# Designing an antibody against a UspA domain-containing protein

The target is a UspA domain-containing protein from Actinomadura: MSARLLLAVEDSPAALAAARYAVELARTLHAGITAVAVVPNGALVATATATATATAGTFDVPNGDGPTHPPARTVLGHIERLAHLEEVRLQTVRRSGDVARRVLDEARRVGPDLIVLGRAENSASADRAVLAPWVTRVLESAHQPVLVVPAEWRPRGSRPARGPLGRPGS

The starting antibody Fv, numbered sequentially along each chain, is: VH: EVQLLESGGGLVQPGGSLRLSCAASGFTFSDVDMGWVRQAPGKGLEWVSSIYGFSGKTYYADSVKGRFTISRDNSKNTLYLQMNSLRAEDTAVYYCAKTDPYNPSRGFDYWGQGTLVTVSS VL: DIQMTQSPSSLSASVGDRVTITCRASQYVDNDLNWYQQKPGKAPKLLIYSASNLQSGVPSRFSGSGSGTDFTLTISSLQPEDFATYYCQQYYSDVKTFGQGTKVEIK

Predicted complex (target, then binder):
Amino acid sequence: MSARLLLAVEDSPAALAAARYAVELARTLHAGITAVAVVPNGALVATATATATATAGTFDVPNGDGPTHPPARTVLGHIERLAHLEEVRLQTVRRSGDVARRVLDEARRVGPDLIVLGRAENSASADRAVLAPWVTRVLESAHQPVLVVPAEWRPRGSRPARGPLGRPGS
Amino acid sequence: EVQLLESGGGLVQPGGSLRLSCAASGFTFSDVDMGWVRQAPGKGLEWVSSIYGFSGKTYYADSVKGRFTISRDNSKNTLYLQMNSLRAEDTAVYYCAKTDPYNPSRGFDYWGQGTLVTVSS
Amino acid sequence: DIQMTQSPSSLSASVGDRVTITCRASQYVDNDLNWYQQKPGKAPKLLIYSASNLQSGVPSRFSGSGSGTDFTLTISSLQPEDFATYYCQQYYSDVKTFGQGTKVEIK
Repeated sequence: MSARLLLAVEDSPAALAAARYAVELARTLHAGITAVAVVPNGALVATATATATATAGTFDVPNGDGPTHPPARTVLGHIERLAHLEEVRLQTVRRSGDVARRVLDEARRVGPDLIVLGRAENSASADRAVLAPWVTRVLESAHQPVLVVPAEWRPRGSRPARGPLGRPGS
Repeated sequence: EVQLLESGGGLVQPGGSLRLSCAASGFTFSDVDMGWVRQAPGKGLEWVSSIYGFSGKTYYADSVKGRFTISRDNSKNTLYLQMNSLRAEDTAVYYCAKTDPYNPSRGFDYWGQGTLVTVSS
Repeated sequence: DIQMTQSPSSLSASVGDRVTITCRASQYVDNDLNWYQQKPGKAPKLLIYSASNLQSGVPSRFSGSGSGTDFTLTISSLQPEDFATYYCQQYYSDVKTFGQGTKVEIK
């Protein structure tokens, strides 16, 4: 039985970093990814009349490359392309409502080995160390290990990671 | 091209047992959440049980909990409902239904034709 | 369990009428509500999912609205093929209860 990762997806730098990390990890583990795209109710009402409807609809078209593919600049568009290039099995699931509730609902439904999410910051605070409330609630309630990826995380773009060989100093 | 074909219904005495089957085709069965919904003659729809595709977790209506068992055999693309300790109020048409694995919020997007279970002395 | 109460239990209407059916949940269900249509002797058919989204192949005269506890299915101009029984269903919990149904009959 192959390992499965659950990735929480929303359009933010932290979610983008988490998506990149999840694809690299899934490739290494030969795992599949279920990506749950959650649009928060509060943010959804204020910003989402056009955007959330279009985003939610674009991932529901399983019959090829119809006009509903997510825009390439969105986190979902990015992970779909990256998973395709890295030959990682990806399933996307769309939800609306409370982000923590829907992530935990999907974890019960899918039974993943690991939940991956971005270190989303509290938008009401200038301190980047303060977690968004939904991140804290997932951490408090999940029955699976949870991996939190900081928005600043970057892959090692100049060279591949090496195993036991290590690298000399300067 | 999706098909859900229920079988195993029939006449049974109170206290008896029956196993319903639902043969599935036209989709990747193992990824799909499935359920049973029943309808007593002249009555409304009643959700009976569901099983999640990936986790295999099962849930039951209070009216059947402890007496019915939902299960699946992914090698045969078949969903089952084992019904024990049957009662007259279990008399109904039993529908097999599936969800959309890409958008579970669509609930039961495809239903079989149903199979009749009659519990009578 | 979350109770779903539909209103009215039945109604009579003429072709061309605007028909409104309500569904009330006994507790908060967000927008996790589906609407189904069932004709006599047939399996139910999904019409509306997530309170307001139209299932593929369903005519645009059908629409859904609401969130939380109060939901509405509207048929803007009733057609002969729309005489059927309509059910709401919540899936907010893992116990996925249906409303009792609303029968729409020809006047």

All structures and outcomes here are computed predictions, untested by experiment.

## Heavy-chain CDR3 and the light-chain loops

What does heavy-chain Y102->N do? It gives a predicted gain and becomes the parent, the design on which further mutations are made. The tyrosine rested against target P62. In a shifted pose, the asparagine hydrogen-bonds to the backbone of target T92 and pairs backbone to backbone with R94, which probably anchors CDR3 along that strand.

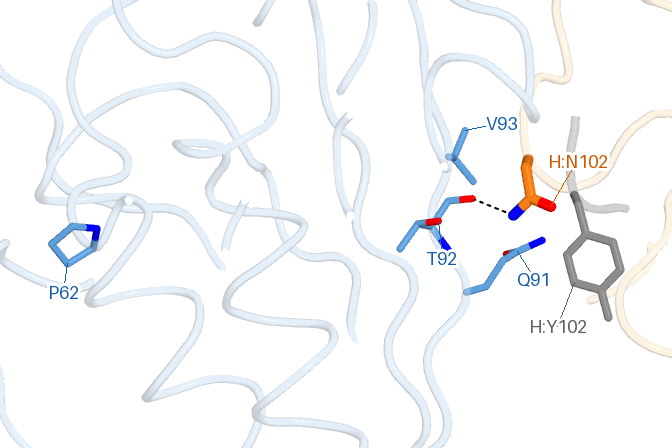
Heavy-chain Y102->N near target P62, Q91, T92 and V93, with the old side chain gray, the new one orange and target residues blue. Throughout, dashed lines are the polar contacts of just the one model drawn; the discussion ignores those that don't recur across predictions.

How do light-chain Y91->R and Y92->T fare together? The variant is predicted to bind more tightly, and both mutations are carried forward. Position 91 has no stable target contact either way, while threonine keeps the tyrosine's hydrogen bond to target R101 without its packing. Light-chain D32 gains a salt bridge to R101, and heavy-chain P101 loses a backbone hydrogen bond to target Q91. The new charge pair may help, but neither mutation can be credited alone.

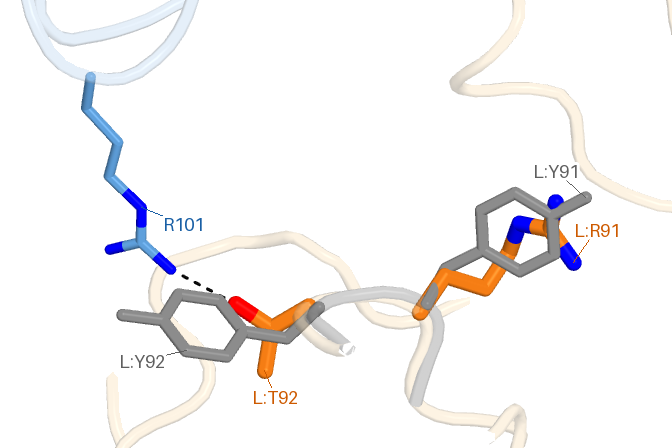
Light-chain Y91->R and Y92->T with target R101.

What follows from heavy-chain S105->D? It is predicted to improve binding and joins the parent. Serine only grazed target R95. Aspartate packs against it, forms a salt bridge with it, and hydrogen-bonds to the side chain and backbone of target S96. These contacts apparently outweigh the new proximity of light-chain R91 to the similarly charged R95.

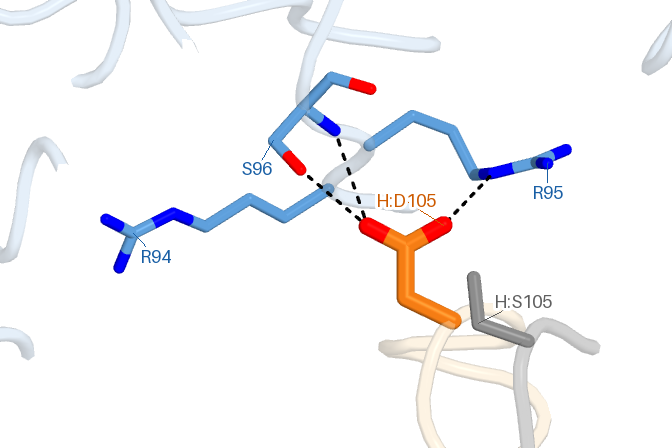
Heavy-chain S105->D with target R94, R95 and S96.

What about heavy-chain N103->D? It is predicted to be neutral, so the parent stands. A glancing contact with target R94 becomes a salt bridge, but the cost of stripping water from the charges may cancel the benefit.

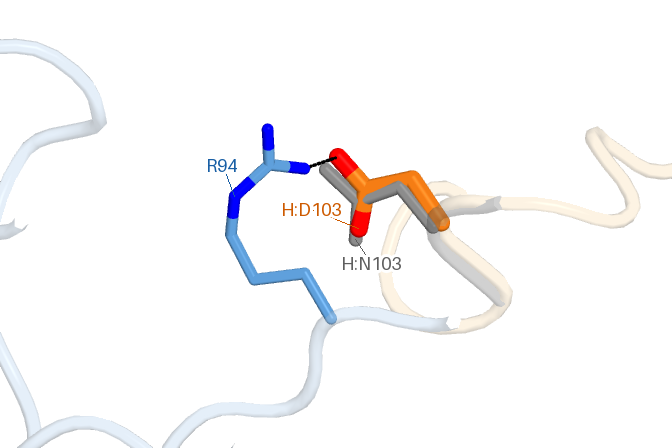
Heavy-chain N103->D with target R94.

How does heavy-chain D105->Q compare? It is predicted to be tolerated, with no gain, and aspartate stays. Glutamine keeps the packing on target R95 and the hydrogen bond to the S96 backbone. The salt bridge and the bond to the S96 side chain go, as does the close approach of light-chain R91 to R95. A negative charge therefore seems dispensable here.

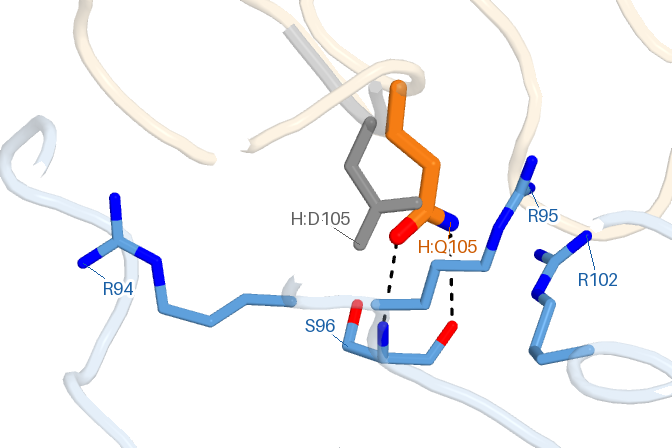
Heavy-chain D105->Q with target R94, R95, S96 and R102.

## Around the target's helices and neighboring strands

What happens with heavy-chain D33->I and N103->G combined? The pair brings a large predicted loss and is discarded. In the parent, D33 packs against target R109 and forms a salt bridge with it, while N103 brushes R94. The variant cannot be placed reliably on the target, so the lost charge and a more flexible CDR3 both remain possible causes.

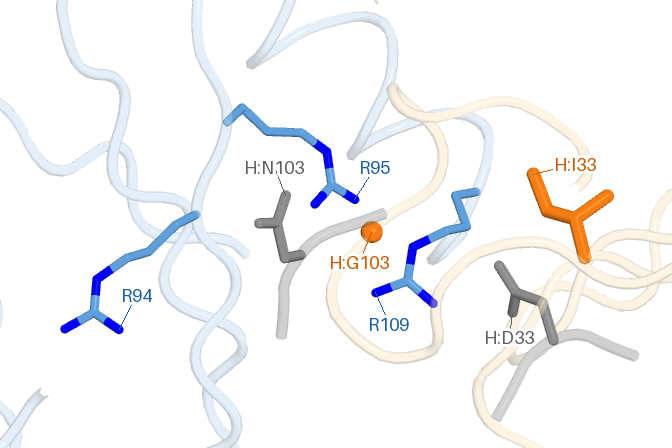
Heavy-chain D33->I and N103->G with target R94, R95 and R109.

What is the effect of light-chain D30->I? This variant is predicted to bind much more weakly and is set aside. Aspartate formed a salt bridge with target R101, whereas isoleucine finds no lasting contact. The pose shifts, and hydrogen bonds from light-chain N31 to target N41 and from light-chain T92 to target R101 disappear. The acid probably helps hold the light-chain loops in place.

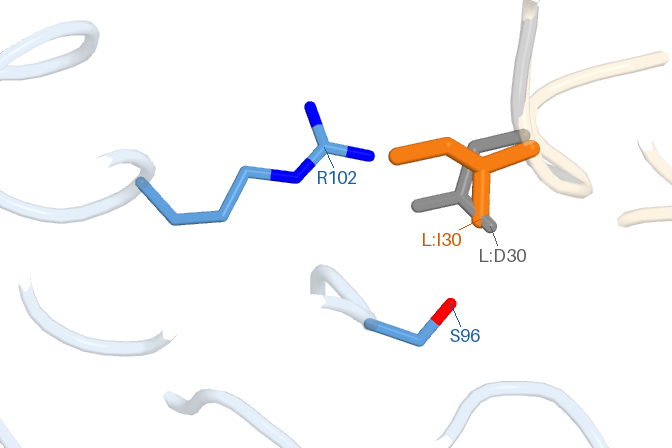
Light-chain D30->I with target S96 and R102, the old binder laid onto the new pose.

Does heavy-chain N102->H change anything? Predicted binding is about the same, and the parent keeps asparagine. Histidine makes the same hydrogen bonds to the backbones of target T92 and R94, and light-chain D94 now packs against target R108. Either polar side chain seems able to serve this strand edge.

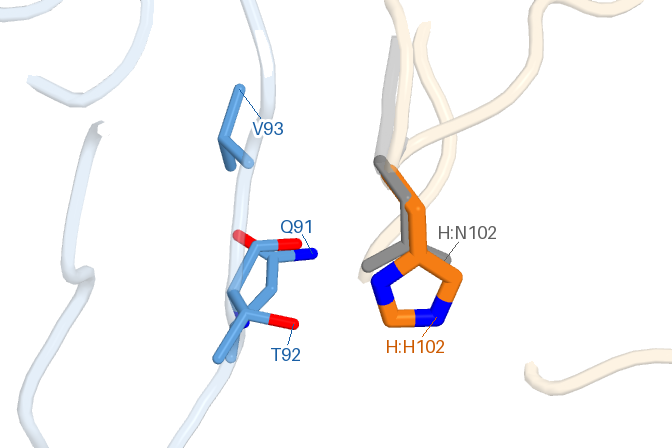
Heavy-chain N102->H with target Q91, T92 and V93.

Where does heavy-chain S55->L, in CDR2, lead? It is expected to hurt badly and is not kept. Serine hydrogen-bonded to the backbone of target R109 and paired backbone to backbone with V110. Leucine instead packs against V110 and G111, and heavy-chain F54 loses touch with target Q91. A new hydrogen bond from light-chain S56 to target D65 does not compensate. This helix end likely suits a small polar partner.

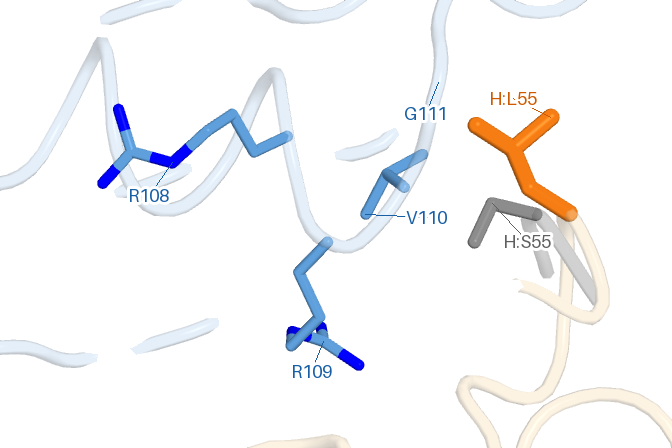
Heavy-chain S55->L with target R108, R109, V110 and G111.

What comes of heavy-chain D33->K with light-chain D94->W? Together they are predicted to impair binding severely, and both are dropped. D33 had its salt bridge to target R109, while D94 scarcely reached target R108. No dependable pose emerges. Lysine could repel R109, but the bulky tryptophan may also be responsible.

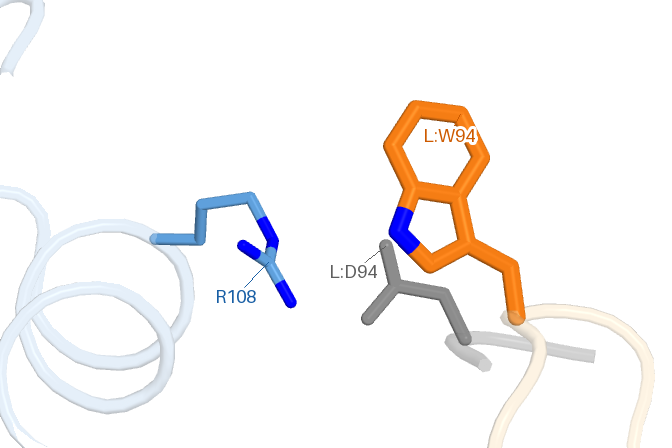
Light-chain D94->W with target R108, the variant laid onto the earlier design's pose.

## Heavy-chain loops along the target's strands

How does heavy-chain P101->Y perform? It gives a predicted loss, so proline remains. Proline lay lightly against target Q91, T92, V93 and R109, whereas tyrosine packs on Q91 alone. The contacts do not fully explain the loss; proline's rigidity may help shape CDR3.

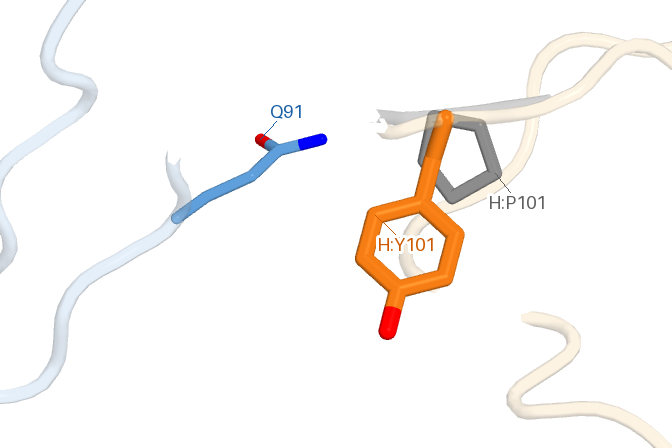
Heavy-chain P101->Y with target Q91.

And heavy-chain D105->N? It is predicted to be very damaging, leaving the parent unchanged. Asparagine still hydrogen-bonds to target S96, but loses the bond to its backbone, along with the packing and salt bridge with R95. Since glutamine is also uncharged and is tolerated, charge alone cannot explain this. Glutamine's extra length may let it keep contacts that asparagine misses.

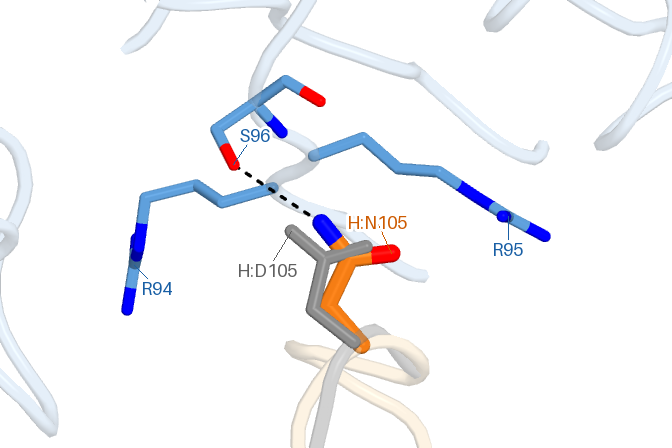
Heavy-chain D105->N with target R94, R95 and S96.

What results from heavy-chain D105->V plus light-chain D94->S? The outcome is a steep predicted loss, and neither is adopted. Valine's side chain cannot reproduce aspartate's polar bonds to target R95 and S96, while D94 had only a faint contact with target R108. That makes valine the likelier cause, though the pose is uncertain and the mutations are not separated.

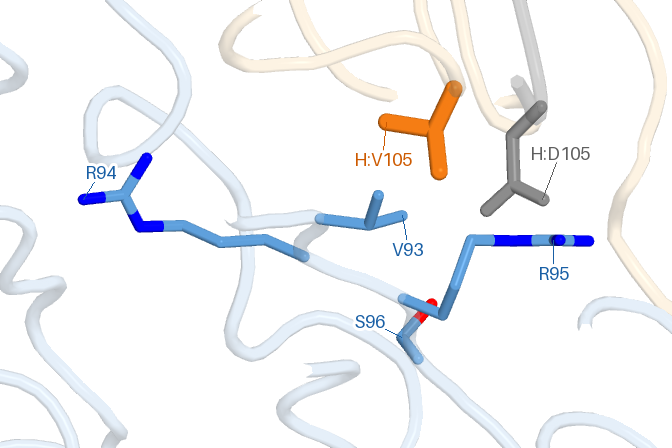
Heavy-chain D105->V with target V93, R94, R95 and S96.

What does heavy-chain F54->L bring? It is predicted to be tolerated without advantage, so phenylalanine stays. Leucine keeps the packing against target R4 and V110 but not Q91, and heavy-chain S55 gains packing on V110. This patch appears to accept a hydrophobic side chain without an aromatic ring.

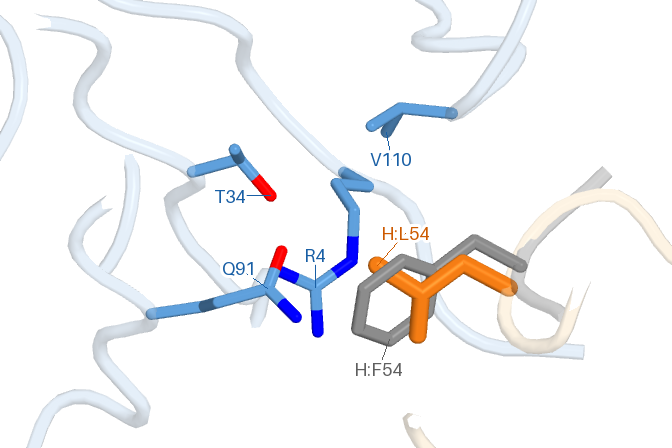
Heavy-chain F54->L with target R4, T34, Q91 and V110.

How do heavy-chain F54->Y and P104->Y act together? They are expected to hurt greatly and are left behind. Y54 keeps packing on target R4 and Q91 and adds a hydrogen bond to Q91, but loses V110. Y104 keeps proline's contacts with target R95 and R109 but loses V93, and heavy-chain N102 no longer bonds to the target T92 backbone. Poorer packing on the valines may matter, though the blame cannot be divided.

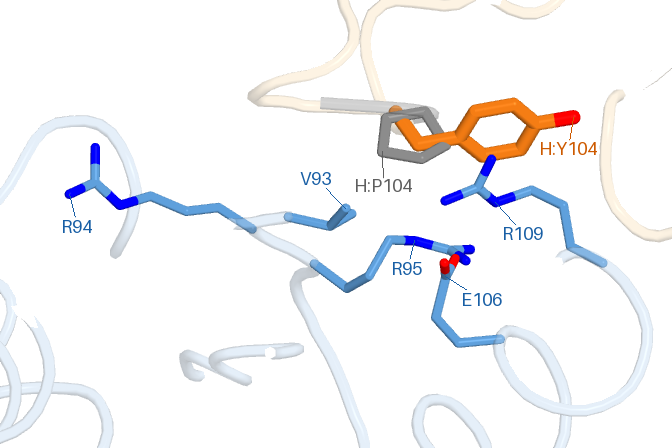
Heavy-chain P104->Y with target V93, R94, R95, E106 and R109.

What is the result of heavy-chain D105->W? The variant is predicted to bind far more weakly, and the parent is retained. Tryptophan packs on target R95 but makes none of aspartate's polar bonds. Heavy-chain N102 loses its hydrogen bonds to target T92 and R94, and heavy-chain P104 its packing on R95, suggesting that the bulky ring displaces CDR3. New contacts elsewhere, including salt bridges to target R89 and R102, do not make up for this.

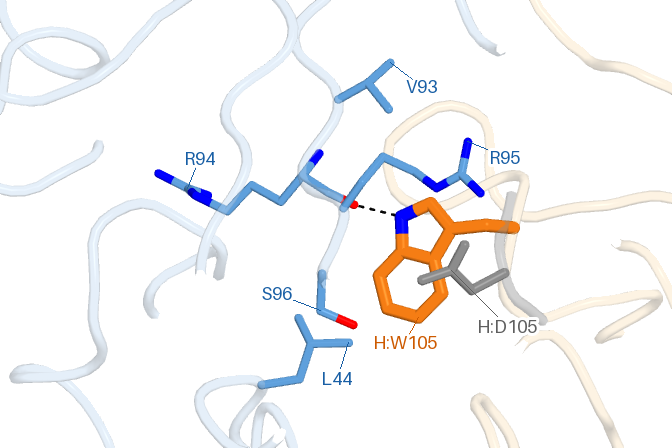
Heavy-chain D105->W with target L44, V93, R94, R95 and S96.

## What the target favors

The best design carries heavy-chain Y102->N and S105->D with light-chain Y91->R and Y92->T. It has a confidently modelled interface and a large predicted gain over the start.

Its sequence is: VH: EVQLLESGGGLVQPGGSLRLSCAASGFTFSDVDMGWVRQAPGKGLEWVSSIYGFSGKTYYADSVKGRFTISRDNSKNTLYLQMNSLRAEDTAVYYCAKTDPNNPDRGFDYWGQGTLVTVSS VL: DIQMTQSPSSLSASVGDRVTITCRASQYVDNDLNWYQQKPGKAPKLLIYSASNLQSGVPSRFSGSGSGTDFTLTISSLQPEDFATYYCQQRTSDVKTFGQGTKVEIK

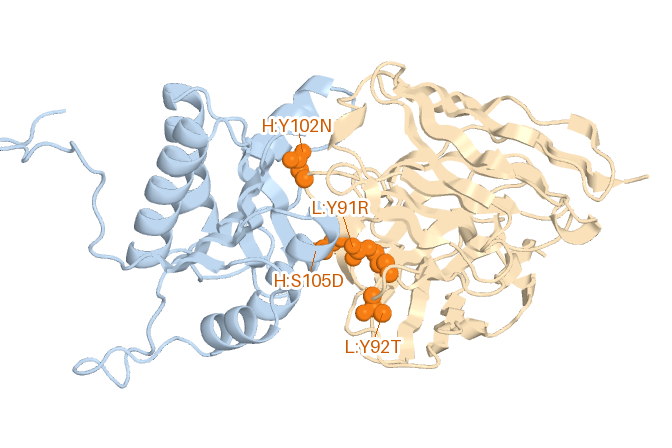
The whole final complex, with the target pale blue, the binder pale orange and side chains that differ from the start as orange spheres.

Along the target's T92 to S96 strand, the predictions favor hydrogen bonds to the backbone: asparagine or histidine at heavy-chain 102, and aspartate or glutamine at 105, where packing on R95 also seems important. They favor proline over tyrosine at heavy-chain 101 and, less certainly, at 104.

In heavy-chain CDR2, they favor phenylalanine or leucine at 54 against target R4 and V110, and a small polar serine at 55. Target R101 and R102 are met by acidic light-chain D30 and D32, with light-chain T92 also bonding to R101. Heavy-chain D33 facing target R109 looks worth keeping, although it is only changed alongside other mutations.

The predictions argue against replacing light-chain D30 or heavy-chain S55 with a hydrophobic residue, and against asparagine or tryptophan at heavy-chain 105. Even on this arginine-rich surface, an added salt bridge does not guarantee a predicted gain.